Side-chain changes in a minibinder against a Brachyspira methyltransferase domain-containing protein

The target is a methyltransferase domain-containing protein from Brachyspira, possibly a single domain of it.

Target sequence: MFDVFTSFETIEHVNDEDTQMKEVKRVLKKGGLYILSTPNNWGLTEFHVKDYDYFSIKELVSKYFKIQKIYNQNSETANTKRQIIETTESNYKEAECFIIVAIKE

Starting binder sequence: QTFFERNPDKFVEIHYRFAQLLDDPDFKKELAGKNNDEIAKRLKEAYKEIAKEVIGTDDLDVQVDESVLDLFKEYLKNGPGISPSPPVPFFVRL

Computed backbone of the complex, before any changes:
Amino acid sequence: MFDVFTSFETIEHVNDEDTQMKEVKRVLKKGGLYILSTPNNWGLTEFHVKDYDYFSIKELVSKYFKIQKIYNQNSETANTKRQIIETTESNYKEAECFIIVAIKE
Amino acid sequence: QTFFERNPDKFVEIHYRFAQLLDDPDFKKELAGKNNDEIAKRLKEAYKEIAKEVIGTDDLDVQVDESVLDLFKEYLKNGPGISPSPPVPFFVRL
Repeated sequence: MFDVFTSFETIEHVNDEDTQMKEVKRVLKKGGLYILSTPNNWGLTEFHVKDYDYFSIKELVSKYFKIQKIYNQNSETANTKRQIIETTESNYKEAECFIIVAIKE
Repeated sequence: QTFFERNPDKFVEIHYRFAQLLDDPDFKKELAGKNNDEIAKRLKEAYKEIAKEVIGTDDLDVQVDESVLDLFKEYLKNGPGISPSPPVPFFVRL
């Protein structure tokens, strides 16, 4: 059993996201953290089988965990300063990616 | 209340620094010639180095989810066409 599971840019590649969420929940300790990221409205590709936005990723995660905080993450290019700011109802459209901090109750 | 429950922002920072490292062309080049076992080992080492900088300790049990390493290797070849950030999951235990 684990204290933290971190998952960068993986959920959009998973065909059965509900099974994935159940497995993450099963392996985490009570009070454990699930920290994940996913692109905002990236679109479906050869590799991206799901396309999440602010509302759909929140809906998925909240079925299984208590969301503690969400951040917008913008730009990851080598010469561009990356900004991580808390997501709000007024800024969620600006995110390149969301980072979600969730807890197993 | 555990260290993780008090300090979730620290793990967001580790995530951010790790994502930056994985977008560094020199680091990508280092990984490109490695097999899955070598990649998993190197990713675990990098995570622990960043953790030492961010939370002051590398005394962590870190495991890479090997089920995604083929996708990660595709990311190394094709870059942003796969995802805006590298797909790397970690399991962590203190």

All structures and binding changes reported here are computed for each variant, not measured.

The first design carries Y47D, in the binder's third helix, where Y47 only grazes target T6. Relative to the working design, meaning the best so far and here the starting sequence, the change is predicted to reduce binding. D47 makes no steady target contact, and binder P89 loses target F5, although binder P8 gains target V101. The tyrosine may support the binder's own fold in a way that a short, charged side chain cannot. The change is dropped.

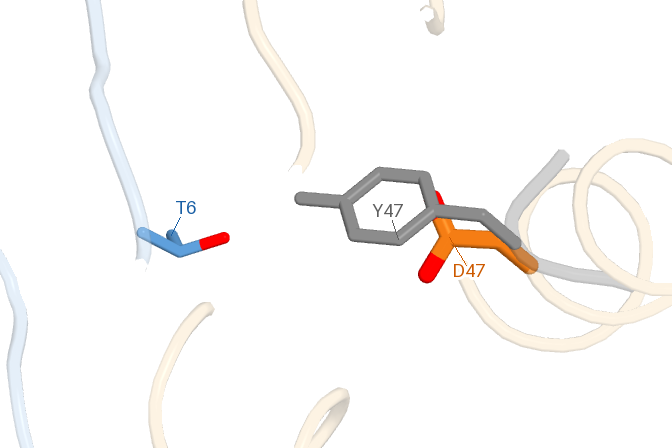
Y47D beside target T6, with the old side chain in gray, the new one in orange and target residues in blue. These views use one predicted model apiece and draw its polar contacts as dashes; only those that persist from model to model count as bonds in the text.

Y16R alters the binder's first helix, where Y16 rests against target R82 and I84. The predicted binding outlook is neutral. R16 keeps both contacts, and binder V12, A19 and Q20 gain contacts nearby, but the new positive charge lies close to target K81. Repulsion may offset the added packing, and Y16 stays.

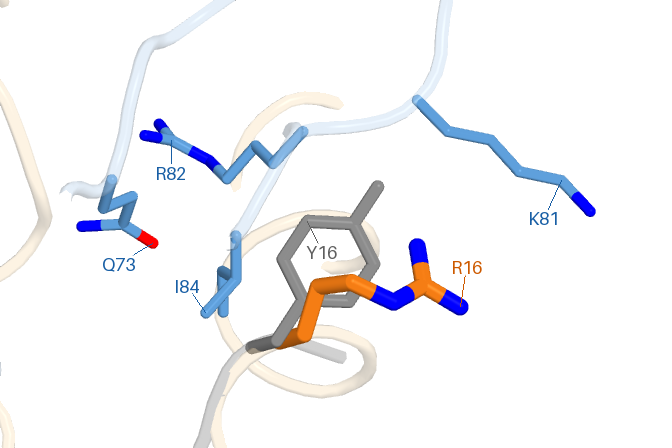
Y16R with target Q73, K81, R82 and I84.

I82L/F91L pairs a loop change with one in the binder's second strand. Binder I82 touches target F47 and hydrogen-bonds through its backbone to H48, while binder F91 lies against target F2, F5 and V27. Predicted affinity is maintained. L82 reproduces the isoleucine's contacts, and L91 keeps F2 and F5 without reaching V27, which suggests that this last contact is dispensable. Neither change is adopted.

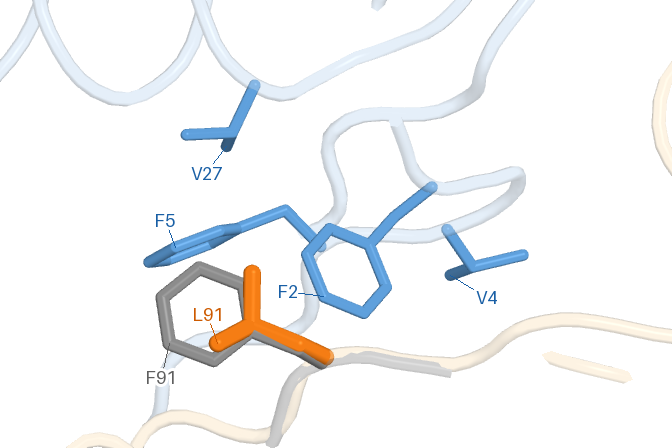
F91L with target F2, V4, F5 and V27.

P8M replaces a proline in the binder's first helix that makes only glancing contact with target L33 and V101. Once this change is made, the modelled interaction is strengthened. M8 lies against target Q68, K69 and V101. Its long, flexible side chain probably covers nonpolar surface that the proline ring cannot reach. P8M enters the working design.

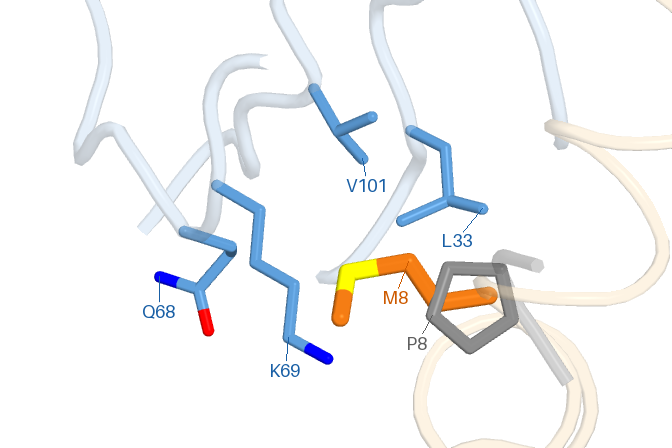
P8M with target L33, Q68, K69 and V101.

E5T falls earlier in the same helix, where binder E5 leans on target I103. Modelling suggests that the binder retains its affinity. T5 touches the same isoleucine, so this contact appears to need neither the charge nor the length of glutamate. The working design keeps E5.

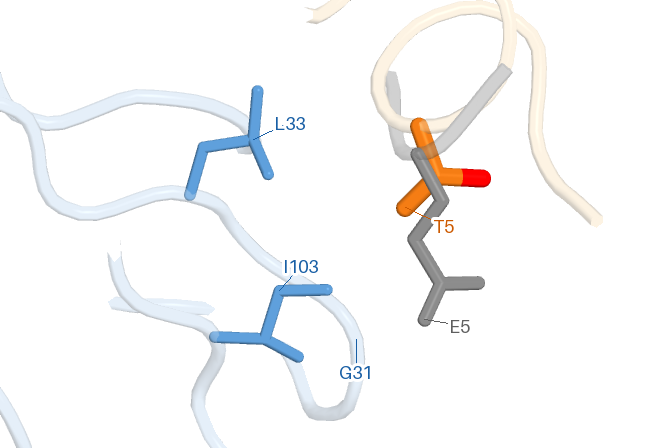
E5T with target G31, L33 and I103.

P89M lies in the binder's second strand, which pairs with the target strand running from D3 to F8. In the working design, P89 only brushes target T6 and T10. Judged against that design, the variant's predicted hold is far firmer. M89 settles against target F5, S7 and T10, while binder H15 gains target S37 and binder L71 gains target F47. The improvement comes despite binder D9 losing a salt bridge to target K69 and a hydrogen bond to Y71. Methionine probably fills the space beside the paired strands better, and its backbone is less constrained than proline's. P89M is carried forward.

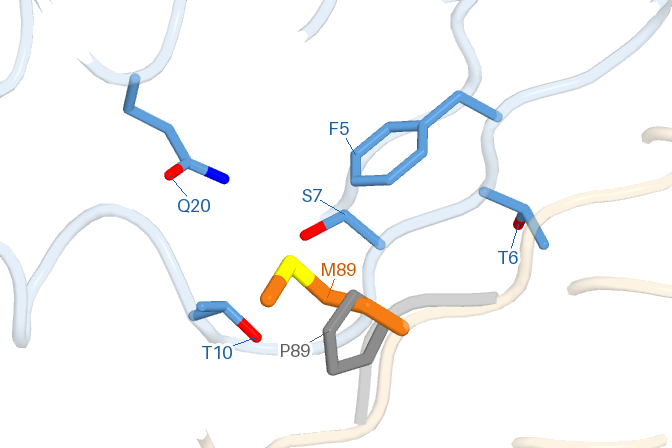
P89M with target F5, T6, S7, T10 and Q20.

A19G removes a methyl group from the binder's first helix. A19 touches target F8 and R82 and forms a backbone hydrogen bond to R82. The predicted effect on binding is essentially nil. G19 keeps the hydrogen bond but loses the packing, and binder H15 loses target S37. Binder L22 now reaches target F8 and binder S83 bonds to target E12, which may compensate. A19 is retained.

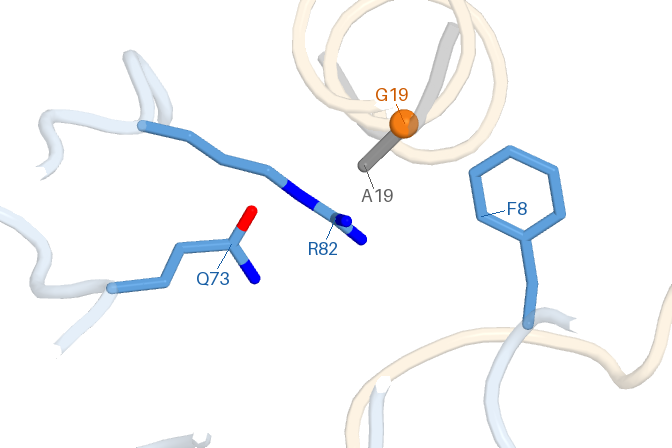
A19G with target F8, Q73 and R82.

Y16N/F91A replaces two aromatic binder residues. At this stage Y16 touches target I84, and F91 touches target F2, F5 and V27. The predicted outlook for binding is positive. N16 stays against I84 and adds hydrogen bonds to target Q73 and the backbone of R82, while A91 keeps F2 and F5. Binder S83 gains a hydrogen bond to target E12, and binder A19 loses its bond to target R82. A short, neutral amide plausibly suits the polar groups around position 16, but neither change is tested alone, so the gain belongs to the pair. Both join the working design.

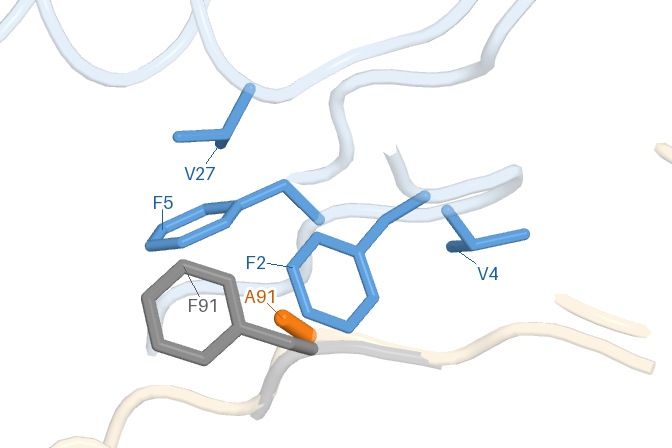
F91A with target F2, V4, F5 and V27.

F90L/A91M alters adjacent residues of the binder's second strand. F90 pairs its backbone with target T6 and lays its side chain against T6 and F8, while A91 touches target F2 and F5. Affinity is computed to be maintained. L90 keeps T6 but loses F8, which binder L22 picks up, and M91 matches the alanine's contacts. In the binder loop, S83 trades target E9 and E12 for H48, and P84 loses target C97. The preserved strand pairing may matter more than these shifts. The pair is not kept.

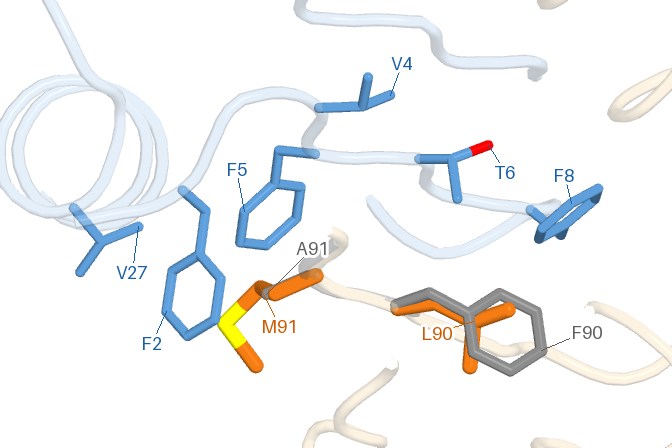
F90L/A91M with target F2, V4, F5, T6, F8 and V27.

H15W changes a residue in the binder's first helix that hydrogen-bonds to target T6 and S37 and nestles among F8, I35, L36, S37 and I99. With this change, the predicted interaction is severely undermined. W15 still touches much of the site, along with target Q73, but makes neither hydrogen bond. Binder N16 loses its bonds to target Q73 and R82, and binder Q20 loses its bond to target R82, though new bonds appear from binder T2 and S85. The larger ring probably fits this enclosed site poorly and displaces the neighbouring stretch of helix. H15 stays.

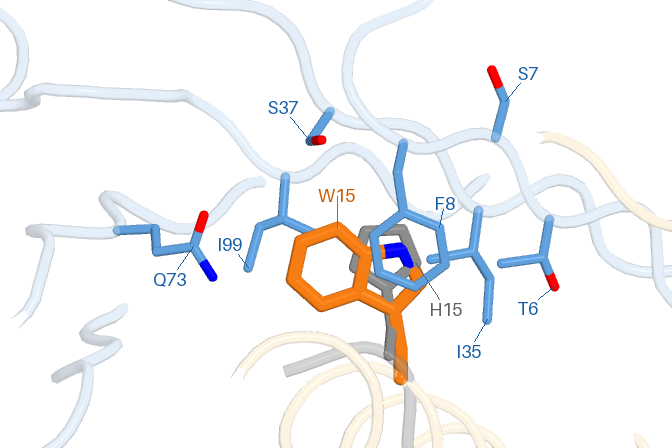
H15W with target T6, S7, F8, I35, S37, Q73 and I99.

V88L sits at the start of the binder's second strand, where V88 both pairs with the backbone of target F8 and touches that residue. Modelling indicates that affinity is retained. L88 keeps both interactions and adds a backbone hydrogen bond to target T10, while binder H15 loses target L36 and binder Y47 loses target T6. Either aliphatic residue appears adequate, and V88 remains.

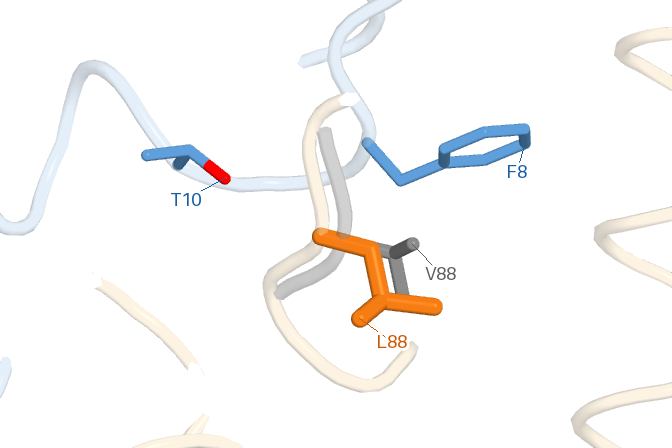
V88L with target F8 and T10.

A91M is next made alone, at the binder position facing target F2 and F5. Compared with the working design, the predicted hold is neither firmer nor looser. M91 touches the same phenylalanines and gains no new partner. Together with the earlier variants, this suggests that extra bulk at position 91 offers little. The alanine is kept.

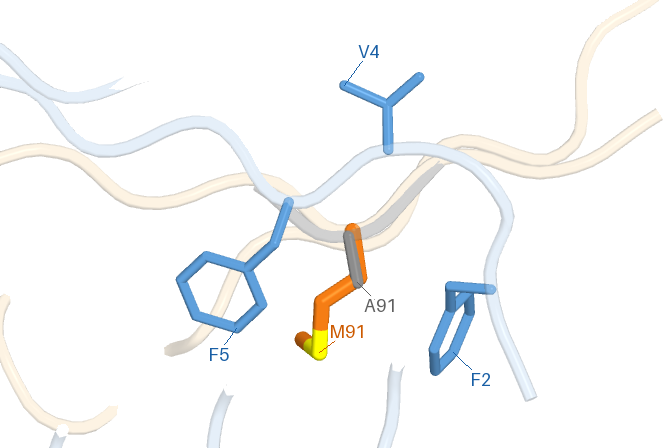
A91M with target F2, V4 and F5.

F90L alone removes the binder ring that lies against target T6 and F8. The change is predicted to do essentially nothing to binding. L90 preserves the backbone pairing and side-chain contact with T6, and binder L22 again takes up F8, perhaps replacing the lost packing. Small gains and losses elsewhere, including binder M89 reaching target Q20 and binder H15 leaving target S37, seem to balance. The change is not adopted.

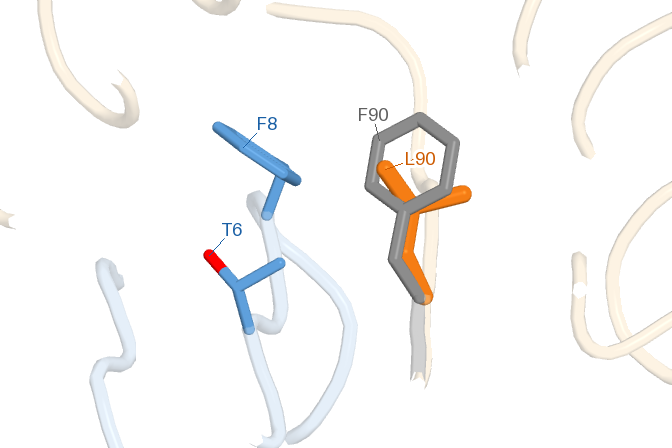
F90L with target T6 and F8.

P87I affects the binder loop just before the second strand, where P87 touches target T10. The computed binding outlook is negative. I87 contacts both T10 and target H13, but the loop's hydrogen bonds rearrange: binder I82 loses target H48 and binder S83 loses target E9, while binder S85 gains target E12 and H48. Proline may hold this loop in a favourable shape, which the added contact does not make up for. P87 is retained.

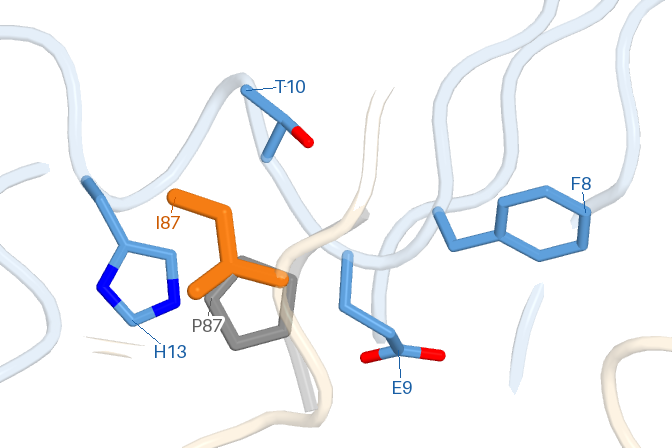
P87I with target F8, E9, T10 and H13.

E5Y places an aromatic ring in the binder's first helix, where E5 touches target I103. Predicted affinity is maintained. Y5 contacts I103 and gains nothing further. Since glutamate, threonine and tyrosine perform alike, the position appears to be permissive. The working design is unchanged.

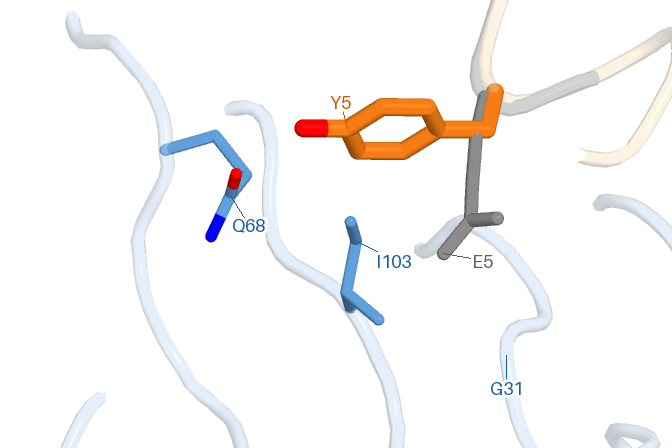
E5Y with target G31, Q68 and I103.

A32S/F90L combines a change at binder loop residue A32, which has no steady target contact, with the replacement of F90, which touches target T6 and F8. With both made, the modelled interaction is preserved. S32 also makes no lasting contact, and L90 again keeps T6 while binder L22 covers F8. The result matches F90L alone, implying that the serine has little effect. Neither is carried forward.

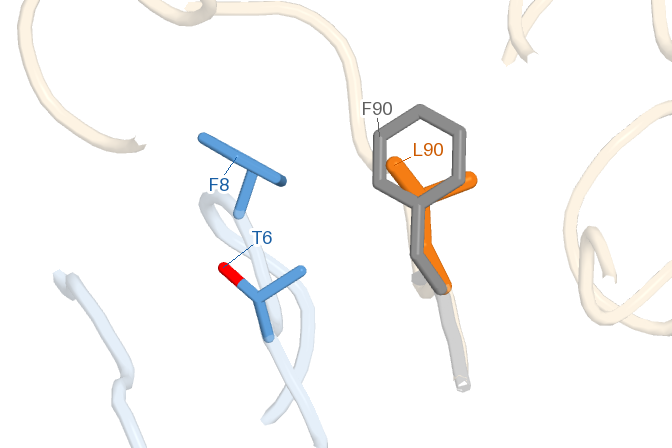
F90L with target T6 and F8.

F11I/M89Q changes both the binder's first helix and its second strand. F11 lies against target V4 and L33, and M89 against target F5, S7 and T10. Modelling suggests that the binder loses affinity. I11 keeps V4 and exchanges L33 for I35. Q89 keeps the methionine's contacts and adds hydrogen bonds to target S7 and Q20, while binder Y47 and L71 lose target T6 and F47, respectively. The smaller side chain at 11 or the cost of burying an amide at 89 could be responsible, and the two cannot be separated here. Both changes are dropped.

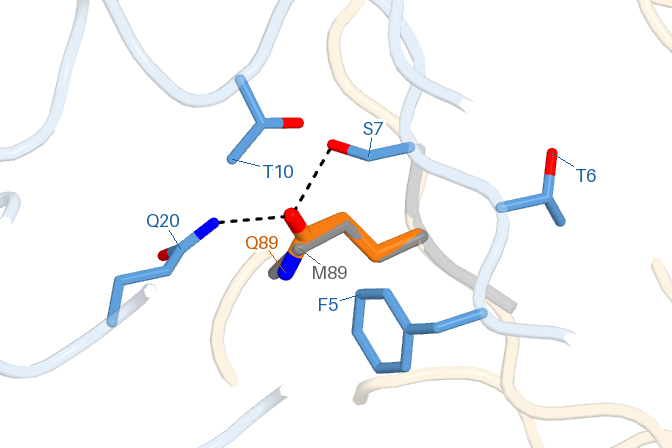
M89Q with target F5, T6, S7, T10 and Q20.

P84R/R93M alters the binder's loop and the end of its second strand. P84 sits against target P39, W42 and C97, and R93 against target F2. The predicted hold is neither firmer nor looser than that of the working design. R84 keeps W42 and C97 and forms salt bridges with target E9 and E96, but it loses P39 and approaches the like charge of target R82. Binder S83 exchanges target E9 and E12 for H13 and H48, and M93 only skims target M1, F2, D3 and K29. The gains and losses may cancel, and the pair is not adopted.

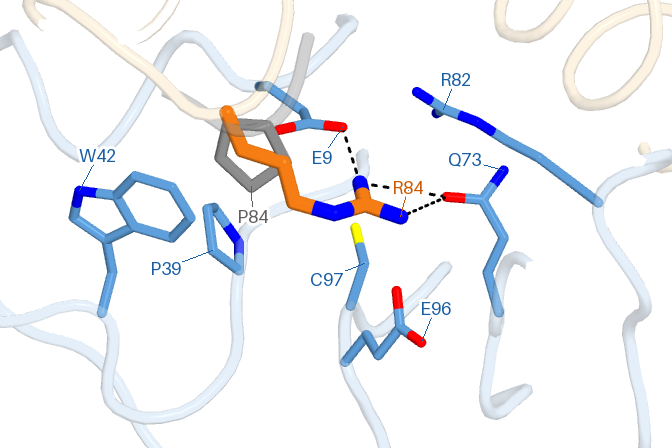
P84R with target E9, P39, W42, Q73, R82, E96 and C97.

The best design overall is P8M/Y16N/P89M/F91A. It is predicted to bind far better than the starting design, with a confidently modelled interface.

Final binder sequence: QTFFERNMDKFVEIHNRFAQLLDDPDFKKELAGKNNDEIAKRLKEAYKEIAKEVIGTDDLDVQVDESVLDLFKEYLKNGPGISPSPPVMFAVRL

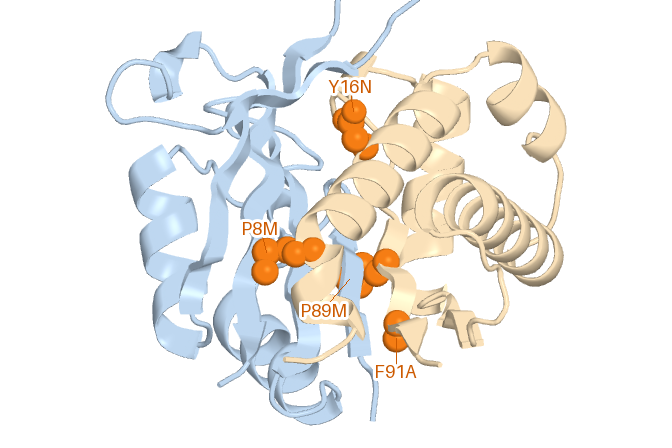
The final complex, with the target in pale blue, the binder in pale orange and the side chains that differ from the start as orange spheres.

The predictions favour a binder that pairs a strand with the target's D3 to F8 segment, through binder V88, F90 and V92, and lays a helix across the neighbouring surface. On the strand, methionine at 89, against target F5, S7 and T10, gives the largest predicted gain. Positions 88 and 90 accept leucine, and 91 needs no more than alanine. On the helix, the predictions favour methionine at 8, reaching target L33, Q68 and V101, and histidine at 15, bonding to target T6 and S37. Asparagine at 16, bonding to target Q73 and the R82 backbone, is favoured in combination with A91. Binder position 5 tolerates varied side chains, and 19 tolerates glycine.

The binder loop at 82 to 87, which meets target E9, T10, W42, F47 and H48, is predicted to do better with proline than isoleucine at 87. The other changes to avoid are tryptophan at 15, aspartate at 47 and the F11I/M89Q pair. The designs that introduce arginine near target K81 or R82 bring no predicted benefit, and added hydrogen bonds or salt bridges do not by themselves ensure one.